The target was ClpS, the adapter protein of the ATP-dependent Clp protease, from Pseudomonadota: MSNWKELTESQQGTEELTKERVEEPPRYHVVLLNDDYTPMDFVVEVLRRFFNMDSEKATEIMLTIHYKGKARCGTYSAEIAETKVDQVVRYAAENQHPLQCSMEKA

The starting design was a minibinder of 91 residues: SIYLRLSLRKMTERQREALKEVLVNELGVRDEAEMGAEAEEGYPAMWFNVNAKENIDVWISEDGFDSEEEAEEAADKVIAAFFRVKRELAQ

Structure prediction before any mutation:
Amino acid sequence: MSNWKELTESQQGTEELTKERVEEPPRYHVVLLNDDYTPMDFVVEVLRRFFNMDSEKATEIMLTIHYKGKARCGTYSAEIAETKVDQVVRYAAENQHPLQCSMEKA
Amino acid sequence: SIYLRLSLRKMTERQREALKEVLVNELGVRDEAEMGAEAEEGYPAMWFNVNAKENIDVWISEDGFDSEEEAEEAADKVIAAFFRVKRELAQ
């Protein structure tokens, strides 16, 4: 007689789930860069849309980009940071703006 | 950190969405894709991302808990939720 039904919540090391103690992967800042052509309102929209900022925070960060040349918009694992950069660059290109976005190791 | 890899391979889209909802709404695990500027002020103790539609990777930082036991309890709750969602929506 087998107790296979009692194994349905078996822990660690299954094909469905693994558990490990490891160091977290490196994180990256996503950075927006100032340019002379992208409208300030568009930068605010990007910050709200892709970085989950409210209007007040987005305006603050937009002004930092404008006056300081760049600002960090969020910090993520590498894969998510790459996705954010791609989303911003594609969205800006679709709206015919040269807005630059990069990532740098945190 | 405690790293849990939760395979999505044999899960339906409904199960995958339910799992994400349980992680966020019941267990307080932050969705990394939904994080914004607040991540600059410190990463949450528990967060996840979806890796190429193959896995949900859950990270639990022991430093964010009062004890290693509390971090392990959080991990156990995630594991239990994973299997519960699979059972409840398999039929």

The site had two parts. An extended, highly charged stretch of the target, from E15 to E24, paired with the binder's first strand and lay against its third helix. Nearby, target R27, N52, M53, Y76, S77, I80 and K84 received binder residues between E32 and Y43. All structures and effects on binding described here came from computational prediction rather than laboratory measurement.

## Design 1: A37->G and E40->P

As a result of A37->G and E40->P, predicted affinity was lost. In the binder's second helix, A37 had rested against target M53 and E40 against target R72. The mutant could not be placed reliably. Glycine and proline can both destabilize a helix, and either may have been responsible.

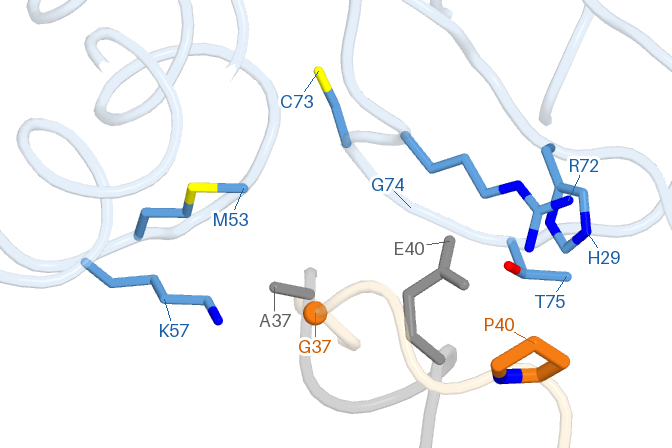
A37->G and E40->P near target M53 and R72, with old side chains gray, new ones orange and target residues blue. These views use one predicted model apiece and draw its polar contacts as dashes; only those that persist from model to model count as bonds in the text.

## Design 2: Y3->N and W59->K

With Y3->N and W59->K included, the binder was predicted to underperform the parent sequence. Both aromatic residues had touched target V22, and W59 also covered target E24 and P25. No dependable arrangement emerged for the mutant, plausibly because the polar replacements dismantled this shared nonpolar surface.

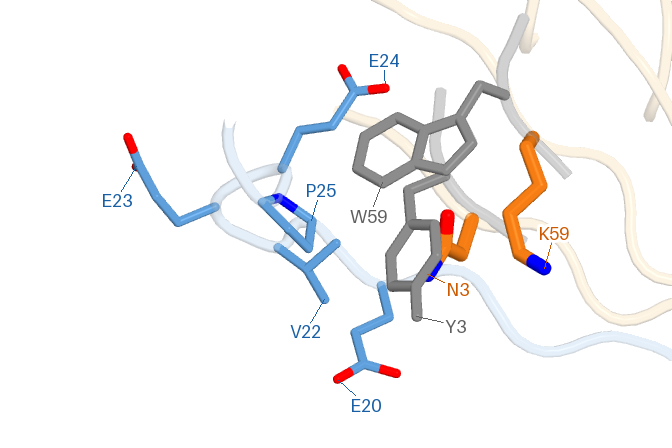
Y3->N and W59->K beside target V22, E24 and P25.

## Design 3: E32->P and E68->D

The binder was modified through E32->P and E68->D, and its computed affinity fell. E32 had hydrogen-bonded to target S77 while lying against Y76 and I80, and E68 had formed a salt bridge with target R21. The new contacts were uncertain, but proline lacks the carboxylate and aspartate has a shorter reach, so both mutations could have contributed.

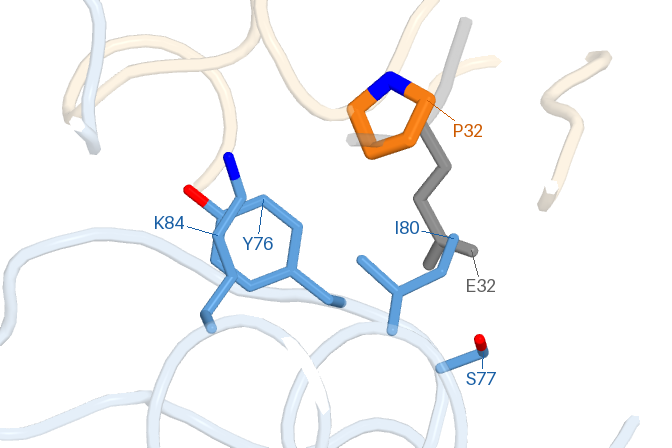
E32->P near target Y76, S77 and I80.

## Design 4: R5->K and I79->T

The predicted effect of R5->K and I79->T was that binding became neither stronger nor weaker. K5 preserved the backbone hydrogen bonding to target T18, and T79, branched like isoleucine, still met target L17 from the third helix. The starting design remained the parent sequence.

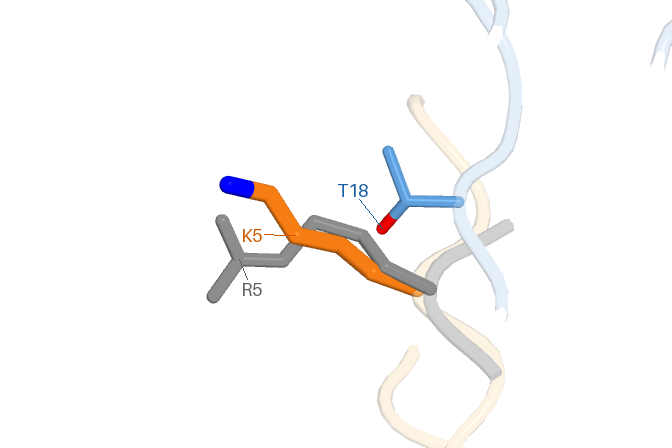
R5->K opposite target T18.

## Design 5: L4->F

As a result of L4->F, the binder lost predicted affinity. L4, in the first strand, had leaned on target K19, whereas the mutant had no well-defined placement. The larger, rigid ring may have fitted poorly beside the paired strands.

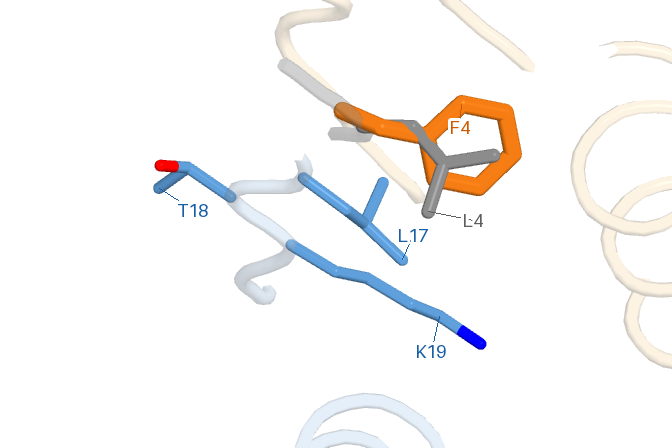
L4->F alongside target L17, T18 and K19.

## Design 6: A37->P

With A37->P included, the binder was predicted to outbind the parent sequence by a wide margin. P37 kept alanine's contact with target M53 and added target K57, while the backbone of binder A52 gained a hydrogen bond to target E79. Proline suits the start of a helix and may have steadied this one, where the glycine of design 1 would have added flexibility. The mutation was carried forward.

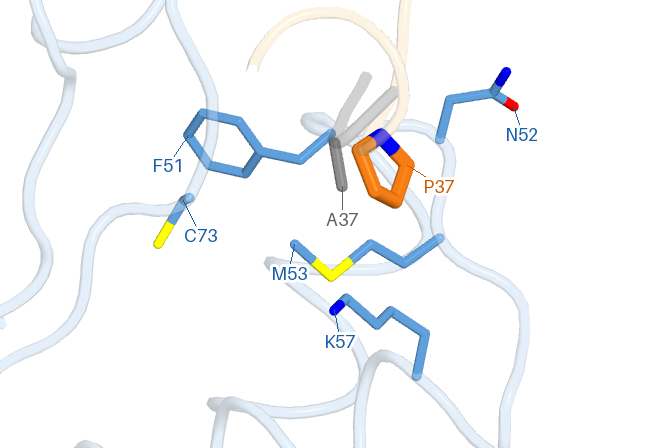
A37->P near target M53 and K57.

## Design 7: I2->L and E72->K

The next mutations were I2->L and E72->K, and modelled affinity fell. I2 had fitted against target K19 and R21, but L2 only grazed target E20 and R21. In the third helix, K72 replaced salt bridges to K19 and R21 with a positive charge near R21. Binder L6 and F82 also left target L17. Looser packing and repulsion were both plausible causes.

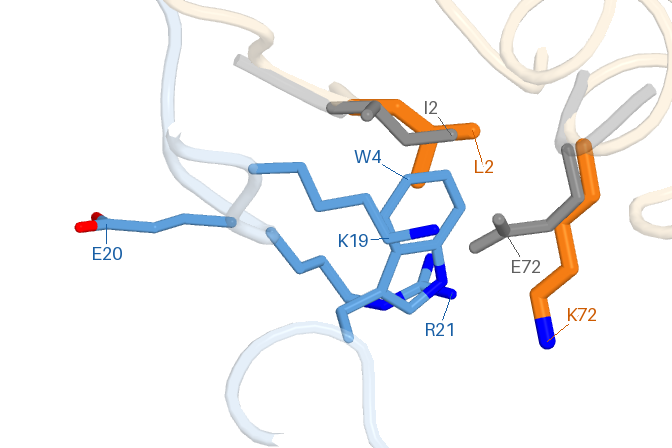
I2->L and E72->K around target K19, E20 and R21.

## Design 8: R5->Q

The expected effect of R5->Q was to leave binding about as it was, and the mutation was not kept. Glutamine paired with target T18 through its backbone, as arginine and lysine had, suggesting that the side chain mattered little in this arrangement.

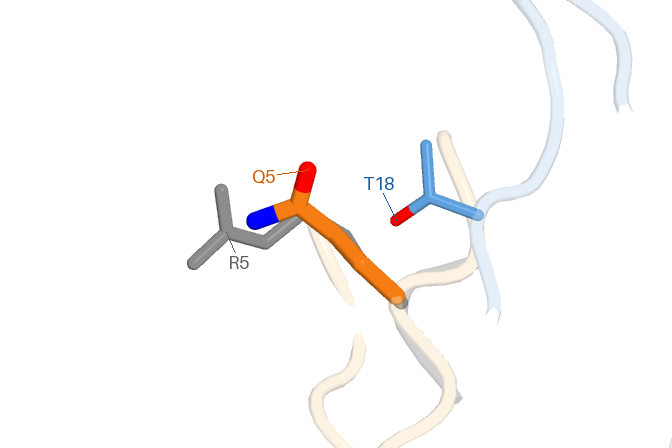
R5->Q opposite target T18.

## Design 9: V50->L and D76->I

As a result of V50->L and D76->I, computed affinity was lost. V50, in the second strand, had brushed target E79 and I80, and D76, in the third helix, had just reached target K19. Neither replacement held a lasting contact, but such marginal changes did not readily explain the decline.

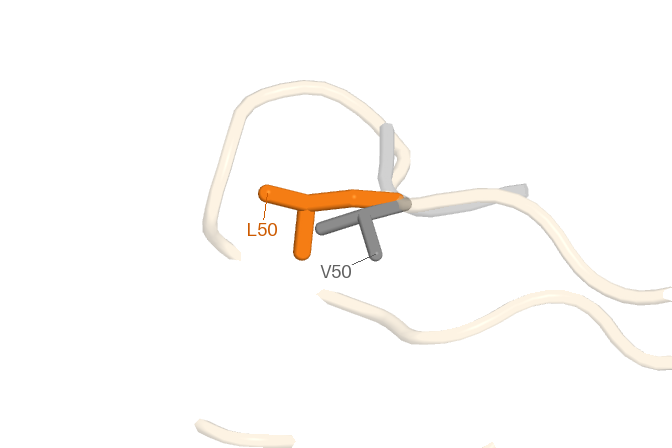
V50->L, with no target residue close enough to be drawn.

## Design 10: S7->R

With S7->R in place, the binder was expected to outbind the parent sequence. S7 had paired with the backbone of target E16, whereas R7 paired with T18. Binder Y3 likewise moved from target E20 to V22, and binder S1 from V22 to E24. The register, meaning which residues face each other across the strands, had slipped by two.

Such a slip preserves the face to which each side chain points while changing its neighbours. Since R7 formed no salt bridge, the benefit probably lay in the realignment. This design became the parent sequence.

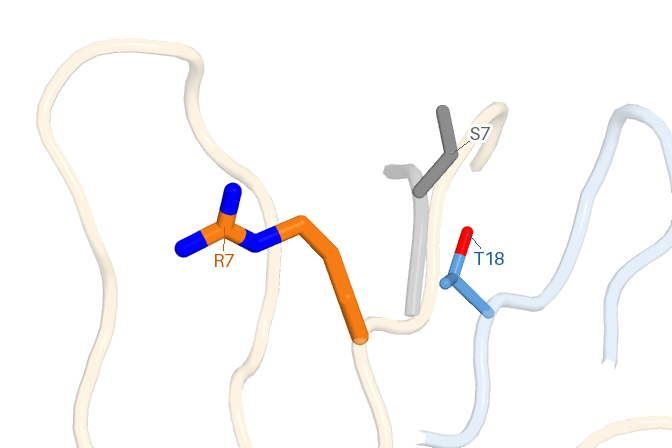
S7->R opposite target T18, with the old binder laid onto the new pose.

## Design 11: A71->L

The binder was altered through A71->L, and its predicted affinity fell sharply. A71, in the third helix, had no persistent target contact, and leucine only skimmed target R21. The first strand, however, slid back toward its earlier register, with binder S1 again on target V22. The added bulk may have disturbed the pairing indirectly.

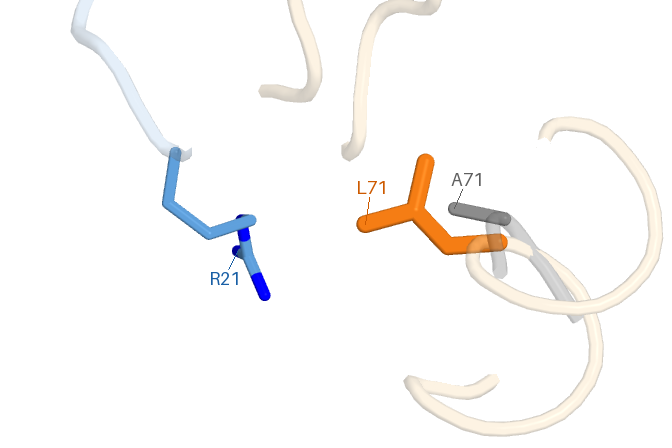
A71->L near target R21, with the old binder superimposed on the new pose.

## Design 12: R9->K and A33->D

The predicted effect of R9->K and A33->D, both in loops, was much weaker binding. R9 had hydrogen-bonded to target T14, E15, E16 and T18, and K9 kept none of this network. D33 added a salt bridge to target K84 and a backbone hydrogen bond to target N52, but the binder shifted toward the earlier register. Arginine's broad guanidinium group may have helped secure the newer one.

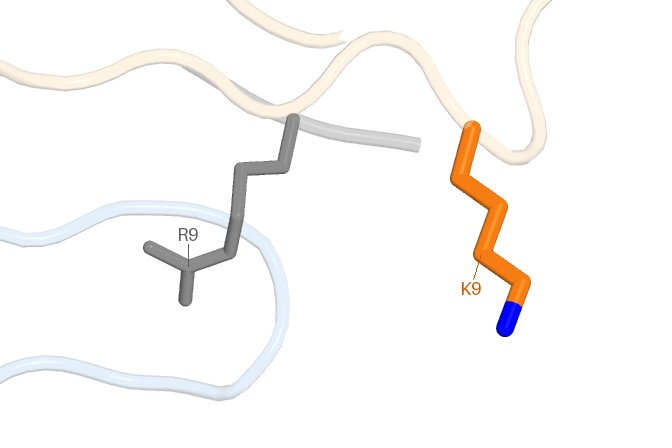
R9->K, with the old binder laid onto the new pose and no target residue near enough to draw.

## Design 13: F83->R

As a result of F83->R, much predicted affinity was lost. F83 had covered target L17 from the third helix, whereas arginine made only glancing contact with target G13, and the strand pairing reverted. A charged side chain was presumably a poor partner for the one leucine in this polar stretch.

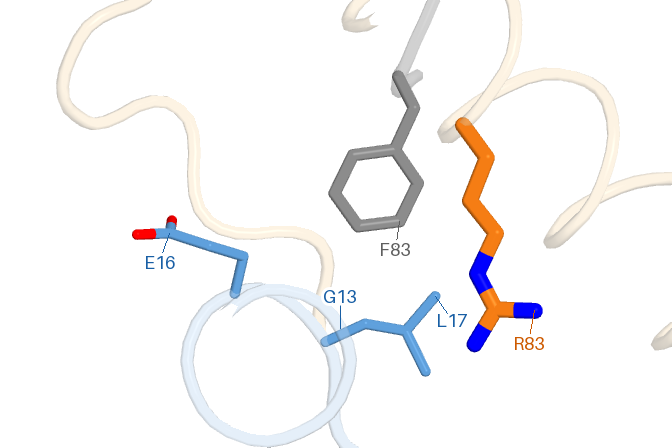
F83->R near target G13, E16 and L17.

## Design 14: A33->D and E41->D

With A33->D and E41->D included, the binder was predicted to fall far short of the parent sequence. D33 exchanged a backbone hydrogen bond to target K84 for a salt bridge, and binder position 41, in the second helix, had no stable contact before or after. The binder again shifted to the earlier register. A33->D was thus shared by two large declines, although it was never tested alone.

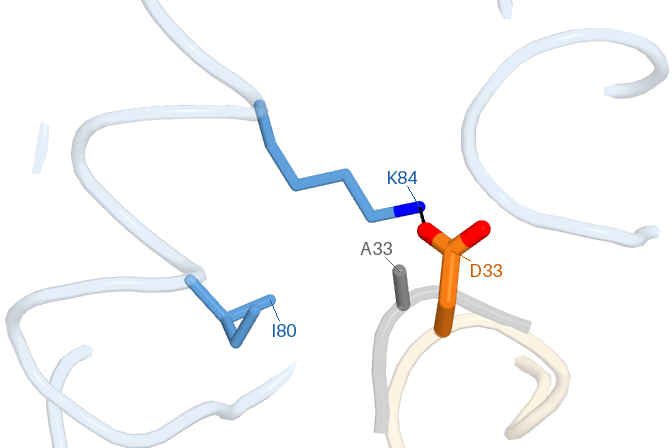
A33->D beside target I80 and K84.

## Design 15: Y3->F and W59->Y

The binder was modified through Y3->F and W59->Y, and its computed affinity rose. F3 retained the pairing with target V22 and contact with E24, while Y59, in the third strand, still covered target V22 and P25. Binder R5, E40 and Y43 gained contacts with target V22, R27 and E24, respectively. Smaller aromatic side chains may have let the surfaces settle together. Both mutations were carried forward.

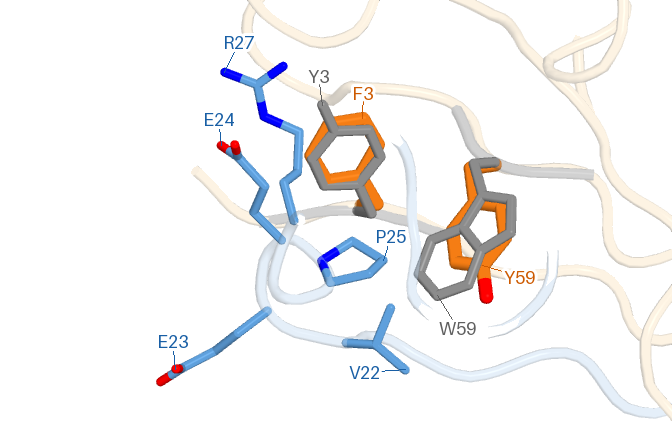
Y3->F and W59->Y near target V22, E24 and P25.

## Design 16: F82->P

F82->P was predicted to weaken binding. F82 had lain against target E16, but proline found no steady partner. Binder F83 also lost target L17, and binder E72 its salt bridge to target K19. Proline cannot donate a backbone hydrogen bond and, this far into the third helix, probably distorted it.

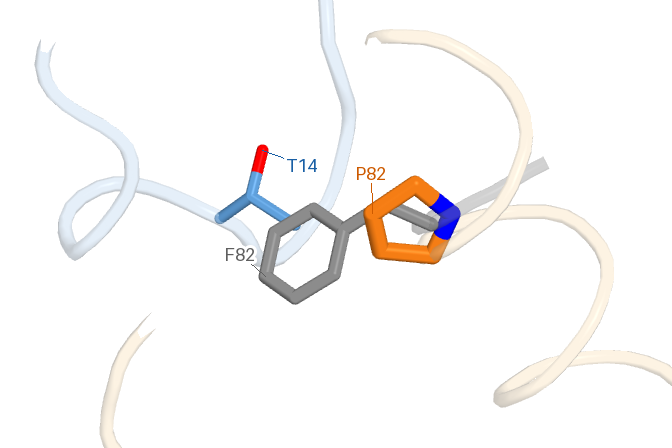
F82->P near target T14, with the old binder overlaid on the new pose.

## Design 17: G36->T

As a result of G36->T, modelled affinity was lost. The loop glycine had lightly touched target F51 and N52, and threonine reached only N52. Neighbouring binder P37 moved from target M53 and K57 to C73 and G74, suggesting that the branched side chain had redirected the entry into the second helix.

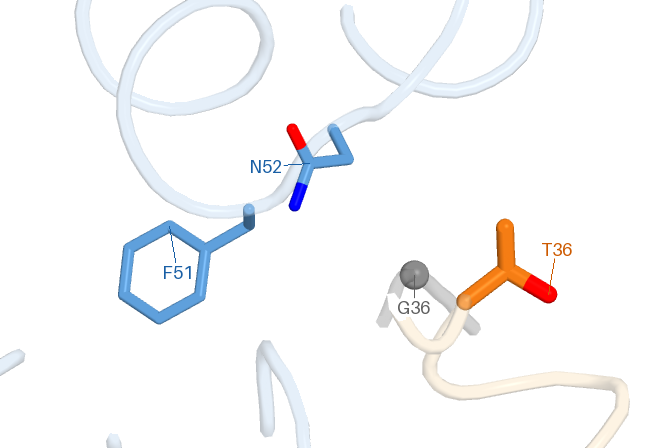
G36->T beside target F51 and N52.

## Design 18: F3->Y

With F3->Y included, the binder was predicted to underperform the parent sequence. Tyrosine kept phenylalanine's contacts and added a hydrogen bond to target E24, but binder Y43 left target P25 for the backbone of S77. That rearrangement may have cost more than the new bond supplied. The reversal isolated a preference for phenylalanine, at least alongside binder Y59.

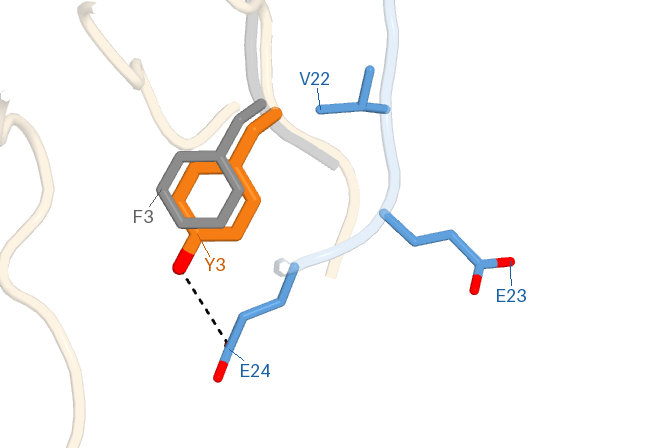
F3->Y opposite target V22, E23 and E24.

## Design 19: E72->L

The binder was changed through E72->L, and its predicted affinity fell. The salt bridge to target K19 gave way to a contact with target S2. Binder L4 lost target R21 and, along with binder E62, touched target W4. These contacts near the target's amino terminus apparently did not compensate for the lost charge pair.

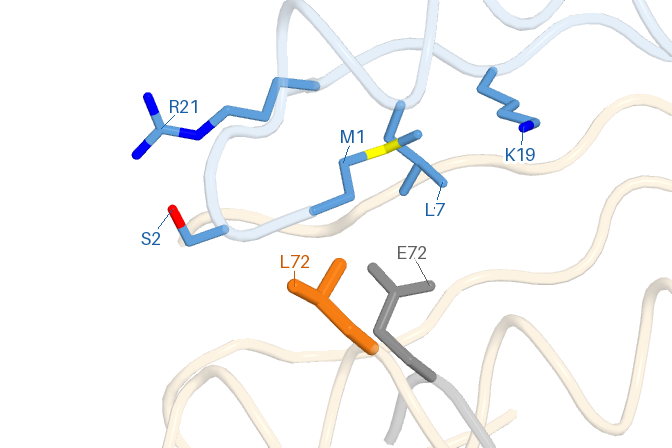
E72->L near target S2, K19 and R21.

## The resulting binder

Design 15 was the best overall, combining Y3->F, S7->R, A37->P and W59->Y, and was predicted to bind far better than the starting design.

Its sequence was: SIFLRLRLRKMTERQREALKEVLVNELGVRDEAEMGPEAEEGYPAMWFNVNAKENIDVYISEDGFDSEEEAEEAADKVIAAFFRVKRELAQ

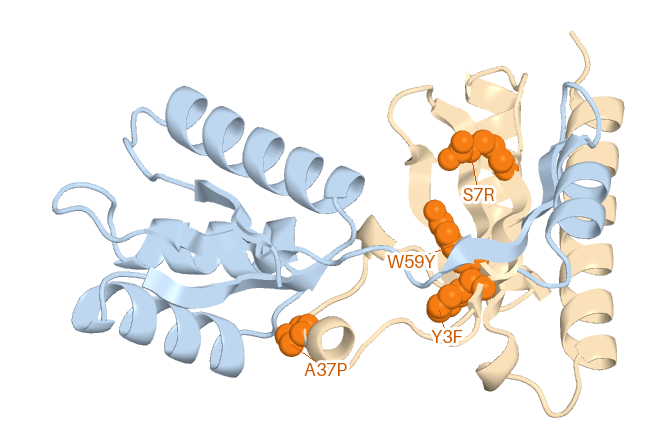
The final complex, with the target pale blue, the binder pale orange and side chains that differ from the start as orange spheres.

The predictions favored a binder strand whose positions 1, 3, 5, 7 and 9 paired with target E24, V22, E20, T18 and E16. This register appeared with arginine at binder position 7, and every large decline came with a slide back from it. Around target V22, E24 and P25, the preferred binder residues were the aromatics F3 and Y59. Nonpolar binder L4 and F83 suited target K19 and L17, while acidic binder E62, E68 and E72 complemented target R21 and K19. Binder position 5 tolerated lysine and glutamine, though only the earlier register was tested.

On the adjoining surface, the predictions favored binder G36 followed by P37, which met target M53 and K57, with binder E32 hydrogen-bonded to target S77. They argued against extra bulk at binder positions 4, 36 and 71, proline at 82, arginine at 83 and loss of the acid at 72. Paired mutations also suggested keeping binder R9 and A33, since a new salt bridge was no assurance of stronger predicted binding when the strand pairing slipped.